The surface that this binder covered was built mostly of helices, with stretches of loop alongside, and it mixed aromatic and aliphatic side chains with charged ones. It belonged to an extradiol ring-cleavage dioxygenase LigAB LigA subunit domain-containing protein from Chloroflexota, and the sequence may be just one domain of that protein.

The target sequence was: MSVYAIHKLLWLSEEDSEFRARLQSDPEEAMKGFAFTAEEVQALRNGDVHTLHQWGVSNFLMRVMPMHGLFGMTNETYRERIGKESPRLQV

The binder, a nanobody, started as: QVQLQESGGGLVQPGGSLRLSCAASGSILSDMDVGWYRQAPGKQRELVAAIDDEPFIMYADSVKGRFTISRDNAKNTVYLQMNSLKPEDTAVYYCTAFRSDTGRLYWGQGTQVTVSS

Backbone model:
């Protein structure tokens, strides 16, 4: 699996307001334009930033998810999912 | 309270260089993901460069090879070195900083860059 497509989606959601609106209103349809695996779709759909981080997705780009409410994310859910389960010493 | 202050903007000829600085008070930038945005009159803002703490560094295609983002933790400052400037680079440049553990995003006031002969 490659994080490039995930990074591209997140980058576009910041730079292209029409794509961002489509991603906000119909995320399943917006994701069809990308060659995502089932696991990637599931992680995005669930706002699973812990798994995305484990795969190597940039923290800076992931911030767009709660910032624009993508996949139902809020600042609170972002903090819950990225915080304790993403510490450097968890393993 | 976190405050970001940009500096280093100005008027420059095409082909020239500028170095933008983003200094922080009230927090440590080395613990934050930092980006530079720009906005030209009548256009949407554009993410230009980003640096996180691992570090991950990414640039917009329009500036790759000409702009360099860097961090000086001793000075609590992030820089954007802009070389080979073009009229198309004319914009207000904003420093941003993001704390992944809180989800908070902070913005500076912006600094004007004008590239004109």
């Amino acid at each position: 699996m490659s994080v490039y497509a995930i990074h591209k989606l997140l980058w576009l959601s910041e730079e292209d307001s029409e794509f961002r609106a489509r991603l906000q209103s119909d995320p399943e349809e917006a994701m069809k334009g990308f060659a995502f695996t089932a696991e990637e779709v599931q992680a995005l759909r669930n706002g699973d930033v812990h798994t995305l981080h484990q795969w190597g997705v940039s923290n800076f780009l992931m911030r767009v998810m709660p910032m624009h409410g993508l996949f139902g994310m809020t600042n609170e859910t972002y903090r819950e999912r990225i915080g304790k389960e993403s510490p450097r010493l968890q393993v | 309270q976190v405050q970001l202050q940009e500096s280093g903007g100005g008027l420059v000829q095409p082909g020239g260089s500028l170095r933008l600085s983003c200094a922080a008070s009230g927090s440590i930038l080395s613990d934050m993901d930092v980006g530079w945005y720009r906005q030209a009159p009548g256009k949407q803002r554009e993410l230009v460069a980003a640096i996180d703490d691992e570090p991950f560094i990414m640039y917009a295609d329009s500036v790759k090879g000409r702009f360099t983002i860097s961090r000086d933790n001793a000075k609590n400052t992030v820089y954007l070195q802009m070389n080979s400037l073009k009229p198309e680079d004319t914009a207000v440049y904003y420093c941003t900083a993001f704390r992944s553990d809180t989800g908070r995003l902070y913005w500076g006031q912006g600094t004007q860059v004008t590239v004109s002969s």

Residues were numbered sequentially along each chain, without an antibody numbering scheme. Every structure and outcome here was a model's prediction, and none was checked by experiment.

We began with D33A, in the binder's CDR1. The starting design had no reliable pose, so Asp33 had no known partners. Predicted binding was improved, and this became the current lead. The binder now had a defined placement, with Ala33 against the target's Phe60. A small nonpolar group probably suited that ring better than a carboxylate, which is costly to strip of water.

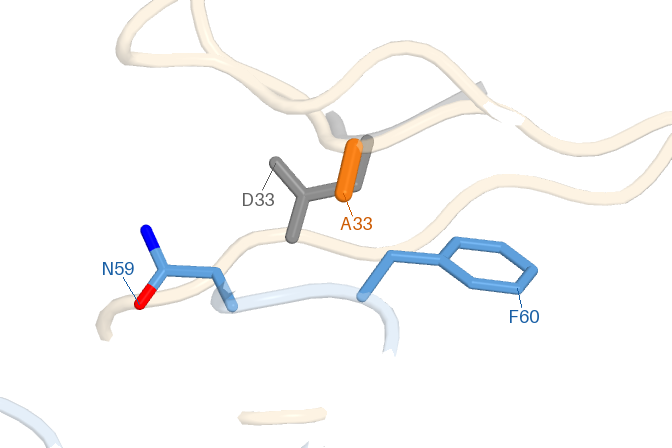
The D33A swap beside target Asn59 and Phe60, with the old side chain in gray, the new one in orange and target residues in blue. Throughout, dashed lines are the polar contacts of just the one model drawn; some don't hold up in repeat predictions, and the text doesn't count them.

Next door came V34L, at a valine that only grazed the target's Phe60. Predicted binding was essentially unchanged, and the lead kept valine. Leucine grazed the ring too, and a new contact between binder Phe98 and target Tyr78 brought no clear benefit.

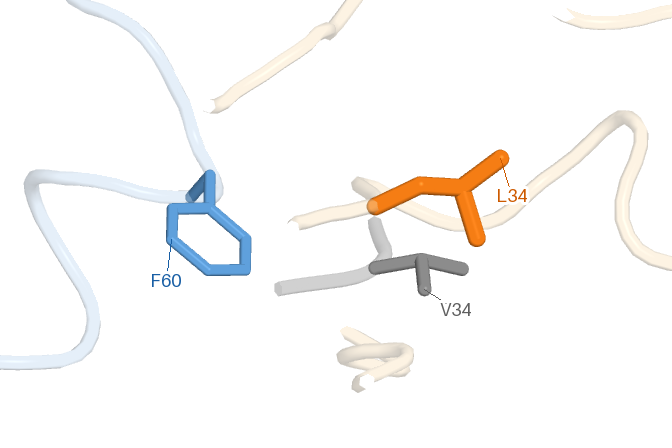
The V34L swap and target Phe60.

In CDR3, G103F replaced a glycine whose backbone hydrogen-bonded to the target's Arg63. By the model, this design was far more likely to bind, and it took over as lead. The new ring lay against target Arg63, Pro66, Met67, Asn75, Tyr78 and Arg79, while the backbone of binder Leu47 gained a hydrogen bond to target Glu15. Phenylalanine presumably covered a broad patch that glycine had left bare.

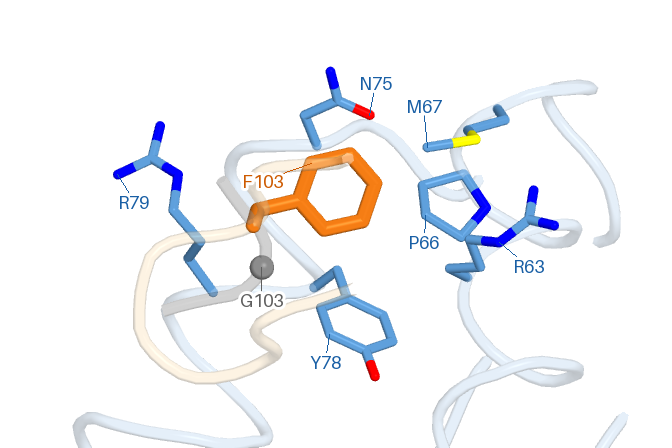
The G103F swap among target Arg63, Pro66, Met67, Asn75, Tyr78 and Arg79.

The following trial combined G35P, T96L and T102L. Binder Gly35 and Thr96 had brushed the target's Phe60, and Thr102 its Arg79. The combination was predicted to be very harmful and was dropped. Pro35 reached Phe60, but neither leucine found a steady partner, and the hydrogen bonds from binder Tyr37 to target Arg63 and from Leu47 to Glu15 disappeared. Proline may have distorted its strand, though no single swap could be blamed.

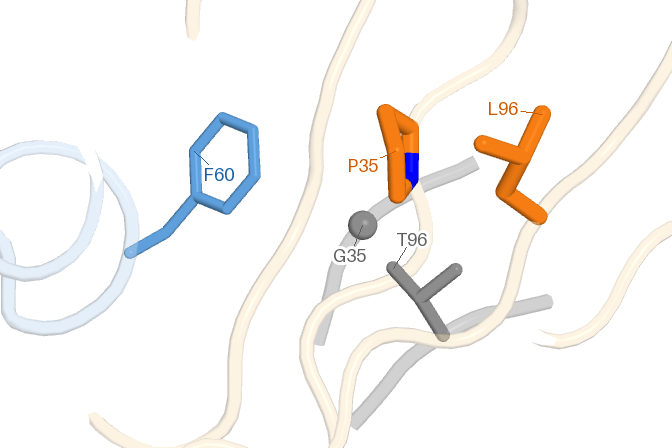
The G35P and T96L swaps around target Phe60.

Then F56H, F98Y and T102G went in together. Binder Phe56 had rested on target His7, Ser58 and Leu61, Phe98 on Asn59, Phe60, Arg63 and Tyr78, and Thr102 lightly on Arg79. The result was far inferior by the score, so the lead stood. The binder shifted, with His56 hydrogen-bonding to the backbone of target Gly56 and the Gly102 backbone to target Arg63. Those bonds apparently did not repay the losses, which again included the bonds made by binder Tyr37 and Leu47.

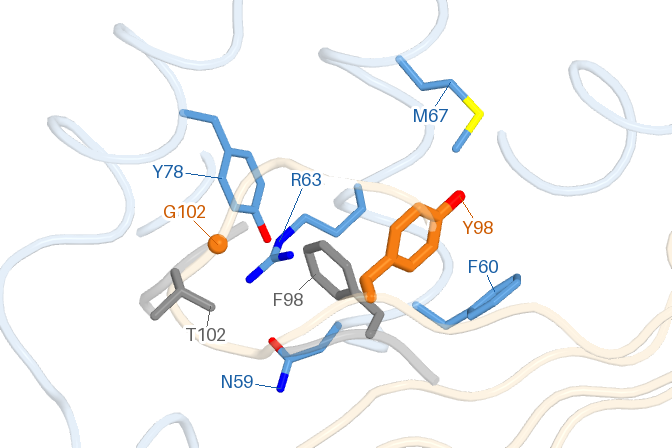
The F98Y and T102G swaps with target Asn59, Phe60, Arg63, Met67 and Tyr78.

F98Y was then tried alone, adding a hydroxyl to the ring that met target Asn59, Phe60, Arg63 and Tyr78. Predicted binding was reduced, and phenylalanine stayed. Tyrosine lost touch with Tyr78, binder Phe103 came off Arg63, and binder Asp52 lost its bond to the Asn59 backbone. The site seemed to accommodate a polar tip poorly.

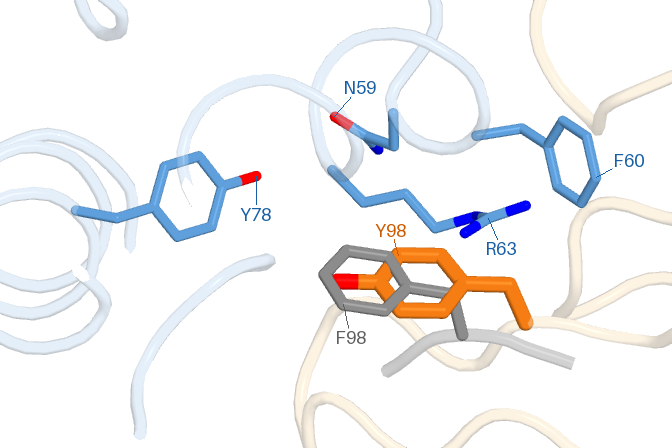
The F98Y swap with target Asn59, Phe60, Arg63 and Tyr78.

Another trial joined I57T and M58F in CDR2 with R99T in CDR3. Of the old residues, only Met58 had steady contacts, with the target's His7, Lys8 and Trp11. Predicted binding was greatly improved, and all three swaps entered the current lead. In a shifted pose, Phe58 sat against target His7, Trp11 and Leu61, Thr57 grazed His7, and Thr99 had no steady partner. Framework Glu46 and the Leu47 backbone also engaged Trp11. A rigid ring among aromatic neighbors was a plausible explanation, but the credit belonged to the set.

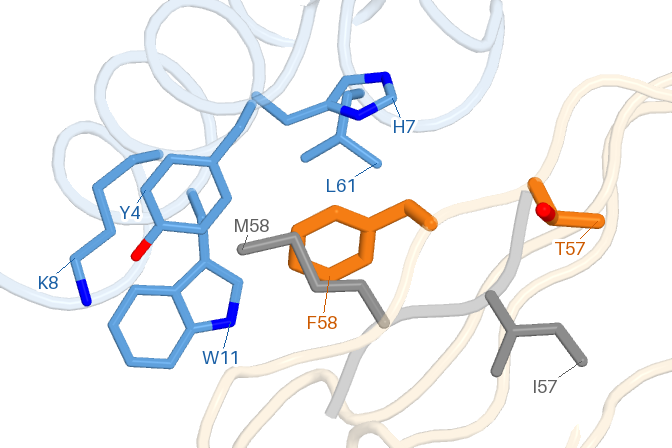
The M58F and I57T swaps near target Tyr4, His7, Lys8, Trp11 and Leu61.

D53F changed a CDR2 aspartate that hydrogen-bonded to the target's Asn59. The model judged the variant less likely to bind, and it was set aside. The ring leaned on target His53 instead, which probably did not make up for the lost polar bond.

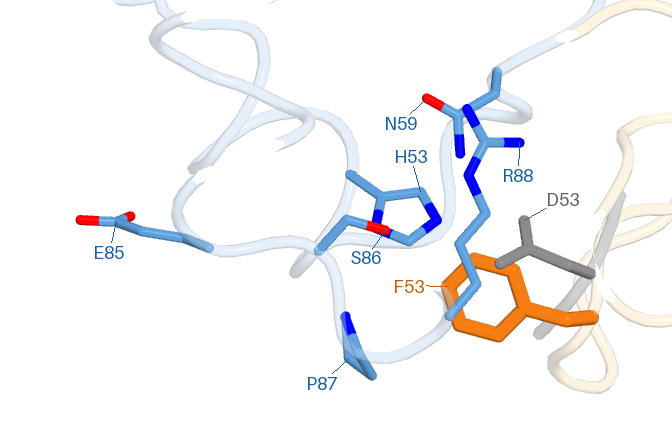
The D53F swap with target His53, Asn59 and the stretch from Glu85 to Arg88.

G35I, D53L and F98W came as a group. Binder Gly35 had skimmed target Phe60, Asp53 had bonded to Asn59, and Phe98 had lain against Phe60, Arg63 and Met67. Predicted binding fell sharply, and none was kept. No reliable pose remained to inspect. Added bulk on both sides of Phe60 and the missing aspartate could each have contributed.

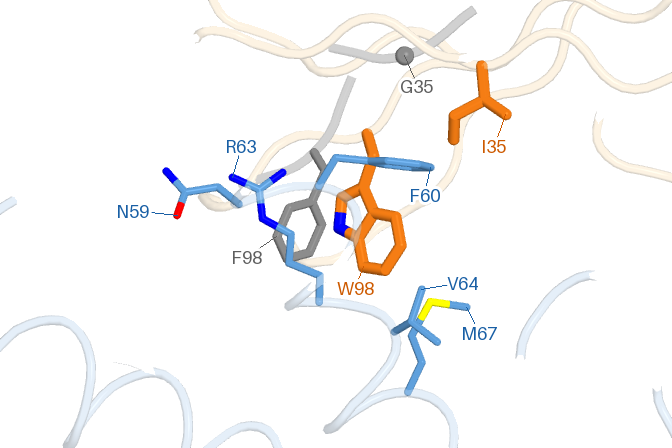
The F98W and G35I swaps near target Asn59, Phe60, Arg63, Val64 and Met67.

T102G returned by itself, at a threonine that now had no steady target contact. It was predicted to be very harmful, and the lead retained threonine. The glycine backbone bonded to target Arg63, but the binder moved, losing the Tyr37 bond to that arginine and the Glu46 contact with target Trp11. Threonine may have helped hold CDR3 in shape, a job that flexible glycine would do poorly.

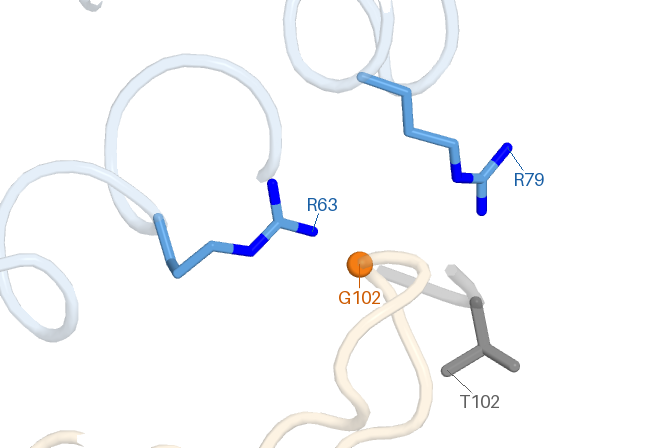
The T102G swap with target Arg63 and Arg79, the two designs superposed.

G35Y put an aromatic ring on the glycine that skimmed the target's Phe60. By the score it was far inferior, and it was discarded. The model found no dependable pose, perhaps because tyrosine occupied space that Phe60 needed.

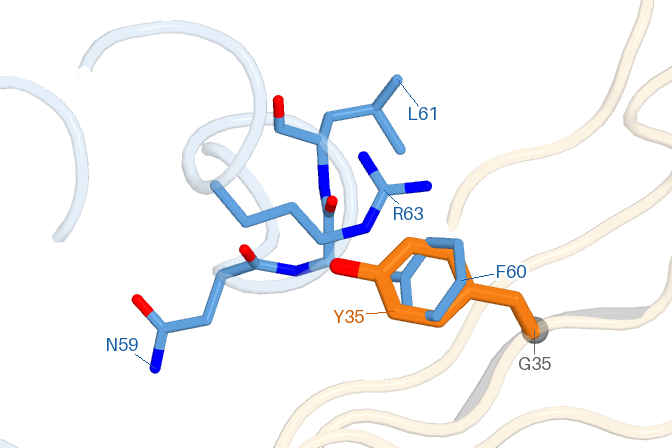
The G35Y swap near target Asn59, Phe60, Leu61 and Arg63, the two designs superposed.

G35R offered a long, flexible, charged side chain at that same glycine beside target Phe60. This design was much less likely to bind, by the model, so glycine remained. Again there was no dependable pose. Every replacement tried here, alone or in company, had fared badly, suggesting that the absence of a side chain was what mattered.

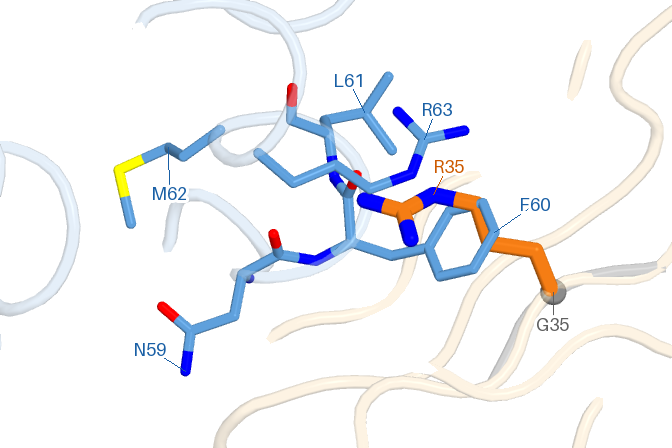
The G35R swap near target residues Asn59 to Arg63, the two designs superposed.

I51Y altered a CDR2 isoleucine that had only marginal contact with the target's Ser58. Predicted binding was greatly reduced, and the swap was dropped. Tyrosine made no steady contact, and the interface did not explain the loss. This position usually faces a nanobody's core, so the ring may have disturbed the binder itself.

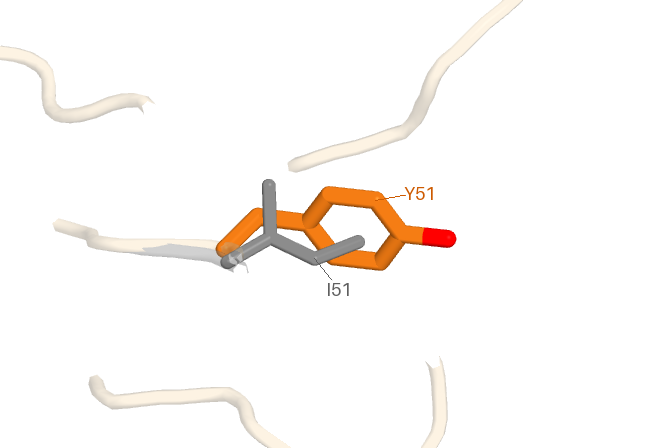
The I51Y swap, with no target residue close enough to be drawn.

F56H was now tried alone, with binder Phe56 lying against target His53, Gly56 and Ser58. The swap was predicted to be helpful and joined the current lead. Histidine kept those partners and added target Val57, although binder Leu105 left Phe60. A smaller, more polar ring probably suited this edge of backbone and polar groups. Its earlier appearance, with other swaps and on a different lead, had been a poor guide.

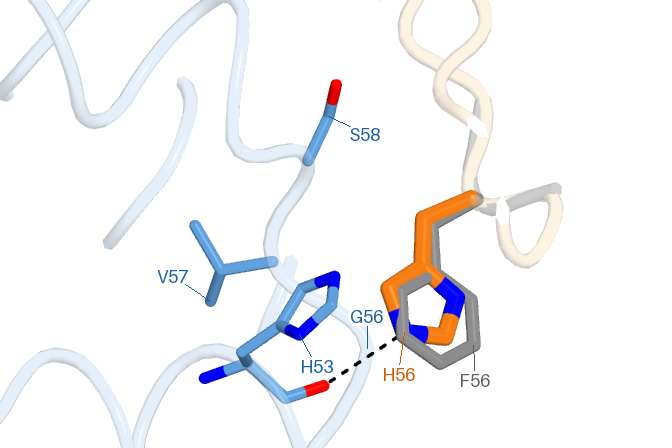
The F56H swap with target His53, Gly56, Val57 and Ser58.

S100A removed the hydroxyl from a CDR3 serine that touched target Tyr78 and bonded through its backbone to Arg79. The change was predicted to be harmless but no real gain, so serine stayed. Alanine kept the Tyr78 contact without the Arg79 bond, suggesting that neither bond nor hydroxyl was essential.

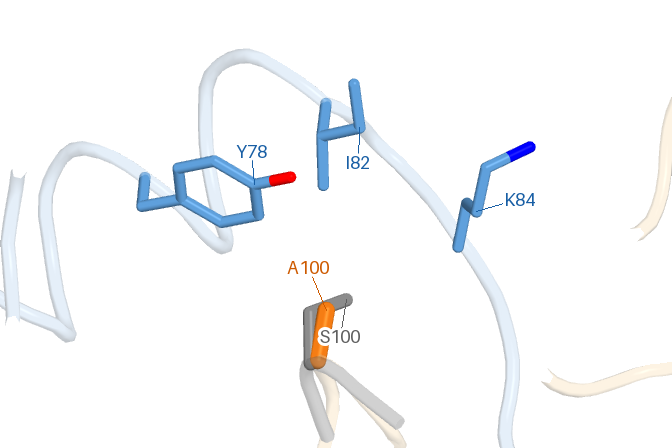
The S100A swap with target Tyr78, Ile82 and Lys84.

T57A trimmed a binder threonine that just reached the target's His7. The variant was inferior by the score and was not kept. Alanine grazed His7 in the same way, and binder Leu105 even regained target Phe60, so the contacts left the result unexplained.

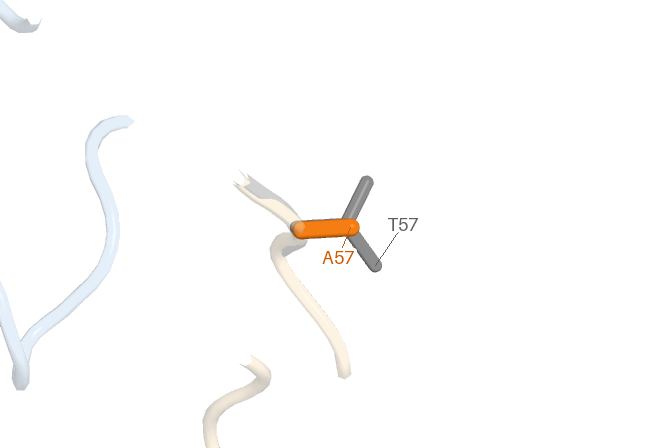
The T57A swap, with no target residue close enough to be drawn.

I28T, H56I and L105K changed all three CDRs at once. Binder Ile28 had lain against target Arg88 and Gln90, with a backbone-to-backbone bond to Arg88. His56 had covered target His53 and Gly56 through Ser58, and Leu105 had met Arg63 and Met67. Predicted binding was much reduced, and the lead stood. The pose moved, Thr28 lost its hold, and Ile56 kept only Gly56 and Ser58. Lys105 formed a salt bridge with target Glu14, but that seemingly could not offset the combined loss of packing.

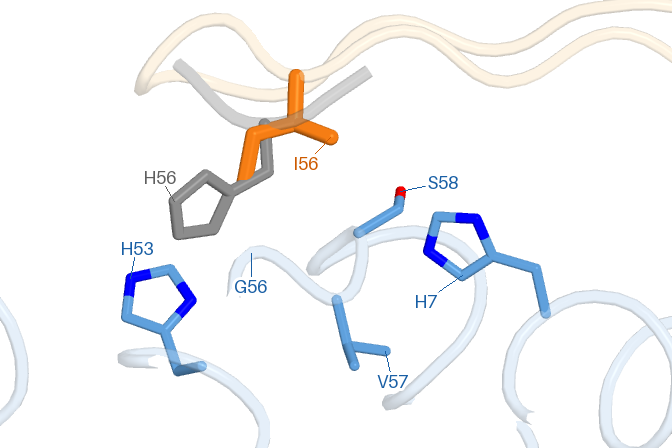
The H56I swap with target His7, His53, Gly56, Val57 and Ser58.

S27A concerned a CDR1 serine in glancing contact with target Pro87, Arg88 and Gln90. Predicted binding was about the same, and the swap was not carried forward. Alanine also brushed target Leu89, but every contact stayed faint, as might be expected at the rim of an interface.

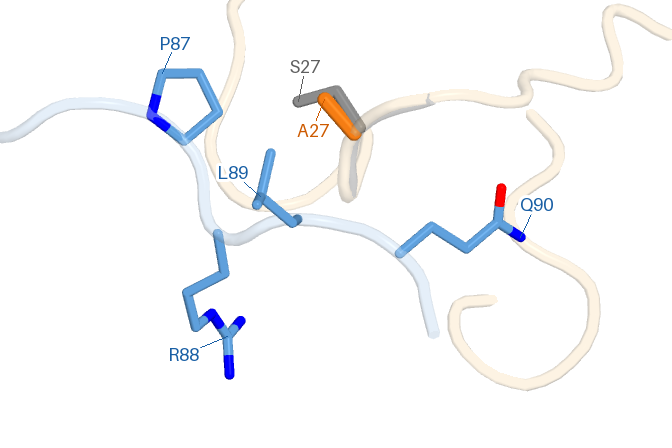
The S27A swap with target Pro87, Arg88, Leu89 and Gln90.

F98E placed a negative charge where the binder's ring had met target Phe60 and Arg63. The model rated it far less likely to bind, and phenylalanine was retained. Glutamate did not pair with the arginine, and bonded instead to target Ser58 and the Phe60 backbone. The binder shifted, and its Asp31 lost a salt bridge to target Arg88. As with tyrosine, polarity seemed a poor exchange for a plain hydrophobic ring.

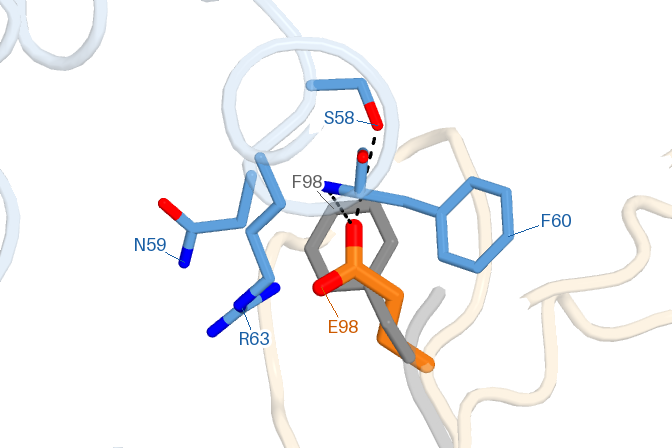
The F98E swap with target Ser58, Asn59, Phe60 and Arg63, the two designs superposed.

The best design overall carried D33A, F56H, I57T, M58F, R99T and G103F. It had a confidently modelled interface and was far superior to the start by the score.

Its sequence was: QVQLQESGGGLVQPGGSLRLSCAASGSILSDMAVGWYRQAPGKQRELVAAIDDEPHTFYADSVKGRFTISRDNAKNTVYLQMNSLKPEDTAVYYCTAFTSDTFRLYWGQGTQVTVSS

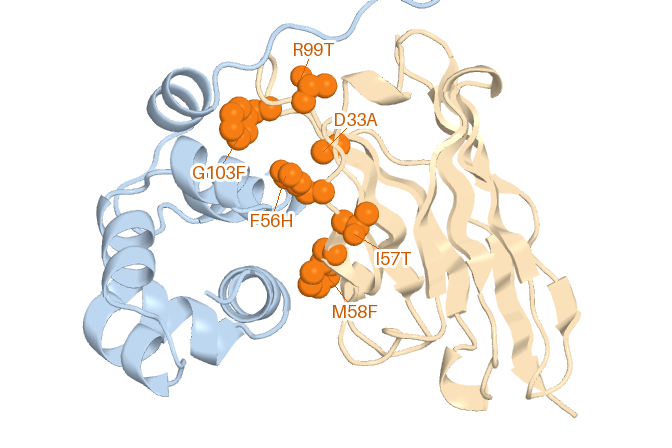
The whole final complex, with the target in pale blue, the binder in pale orange and side chains that differ from the start as orange spheres.

So what did this target want? The predictions favored a close, largely nonpolar fit around its Phe60, with alanine at binder position 33, glycine at 35 and phenylalanine at 98. They favored another phenylalanine at 103, over target Pro66, Asn75 and Tyr78, and histidine at 56, along the target's Gly56 to Ser58 loop. Phenylalanine at 58, facing target His7, Trp11 and Leu61, was supported only as part of a group.

Around that core, the predictions preferred aspartate at binder position 53, which paired with target Asn59 and Lys84 in the final model. Binder Tyr37 bonded to target Glu14 and Arg63, and Ile28 and Asp31 held target Arg88. Binder Ile51, Thr57 and Thr102 also appeared worth keeping despite little direct contact, whereas 27, 34 and 100 tolerated conservative swaps. The things to avoid, by these predictions, were a side chain at 35, a polar group at 98, a bulky ring at 51 or 53, and glycine at 102.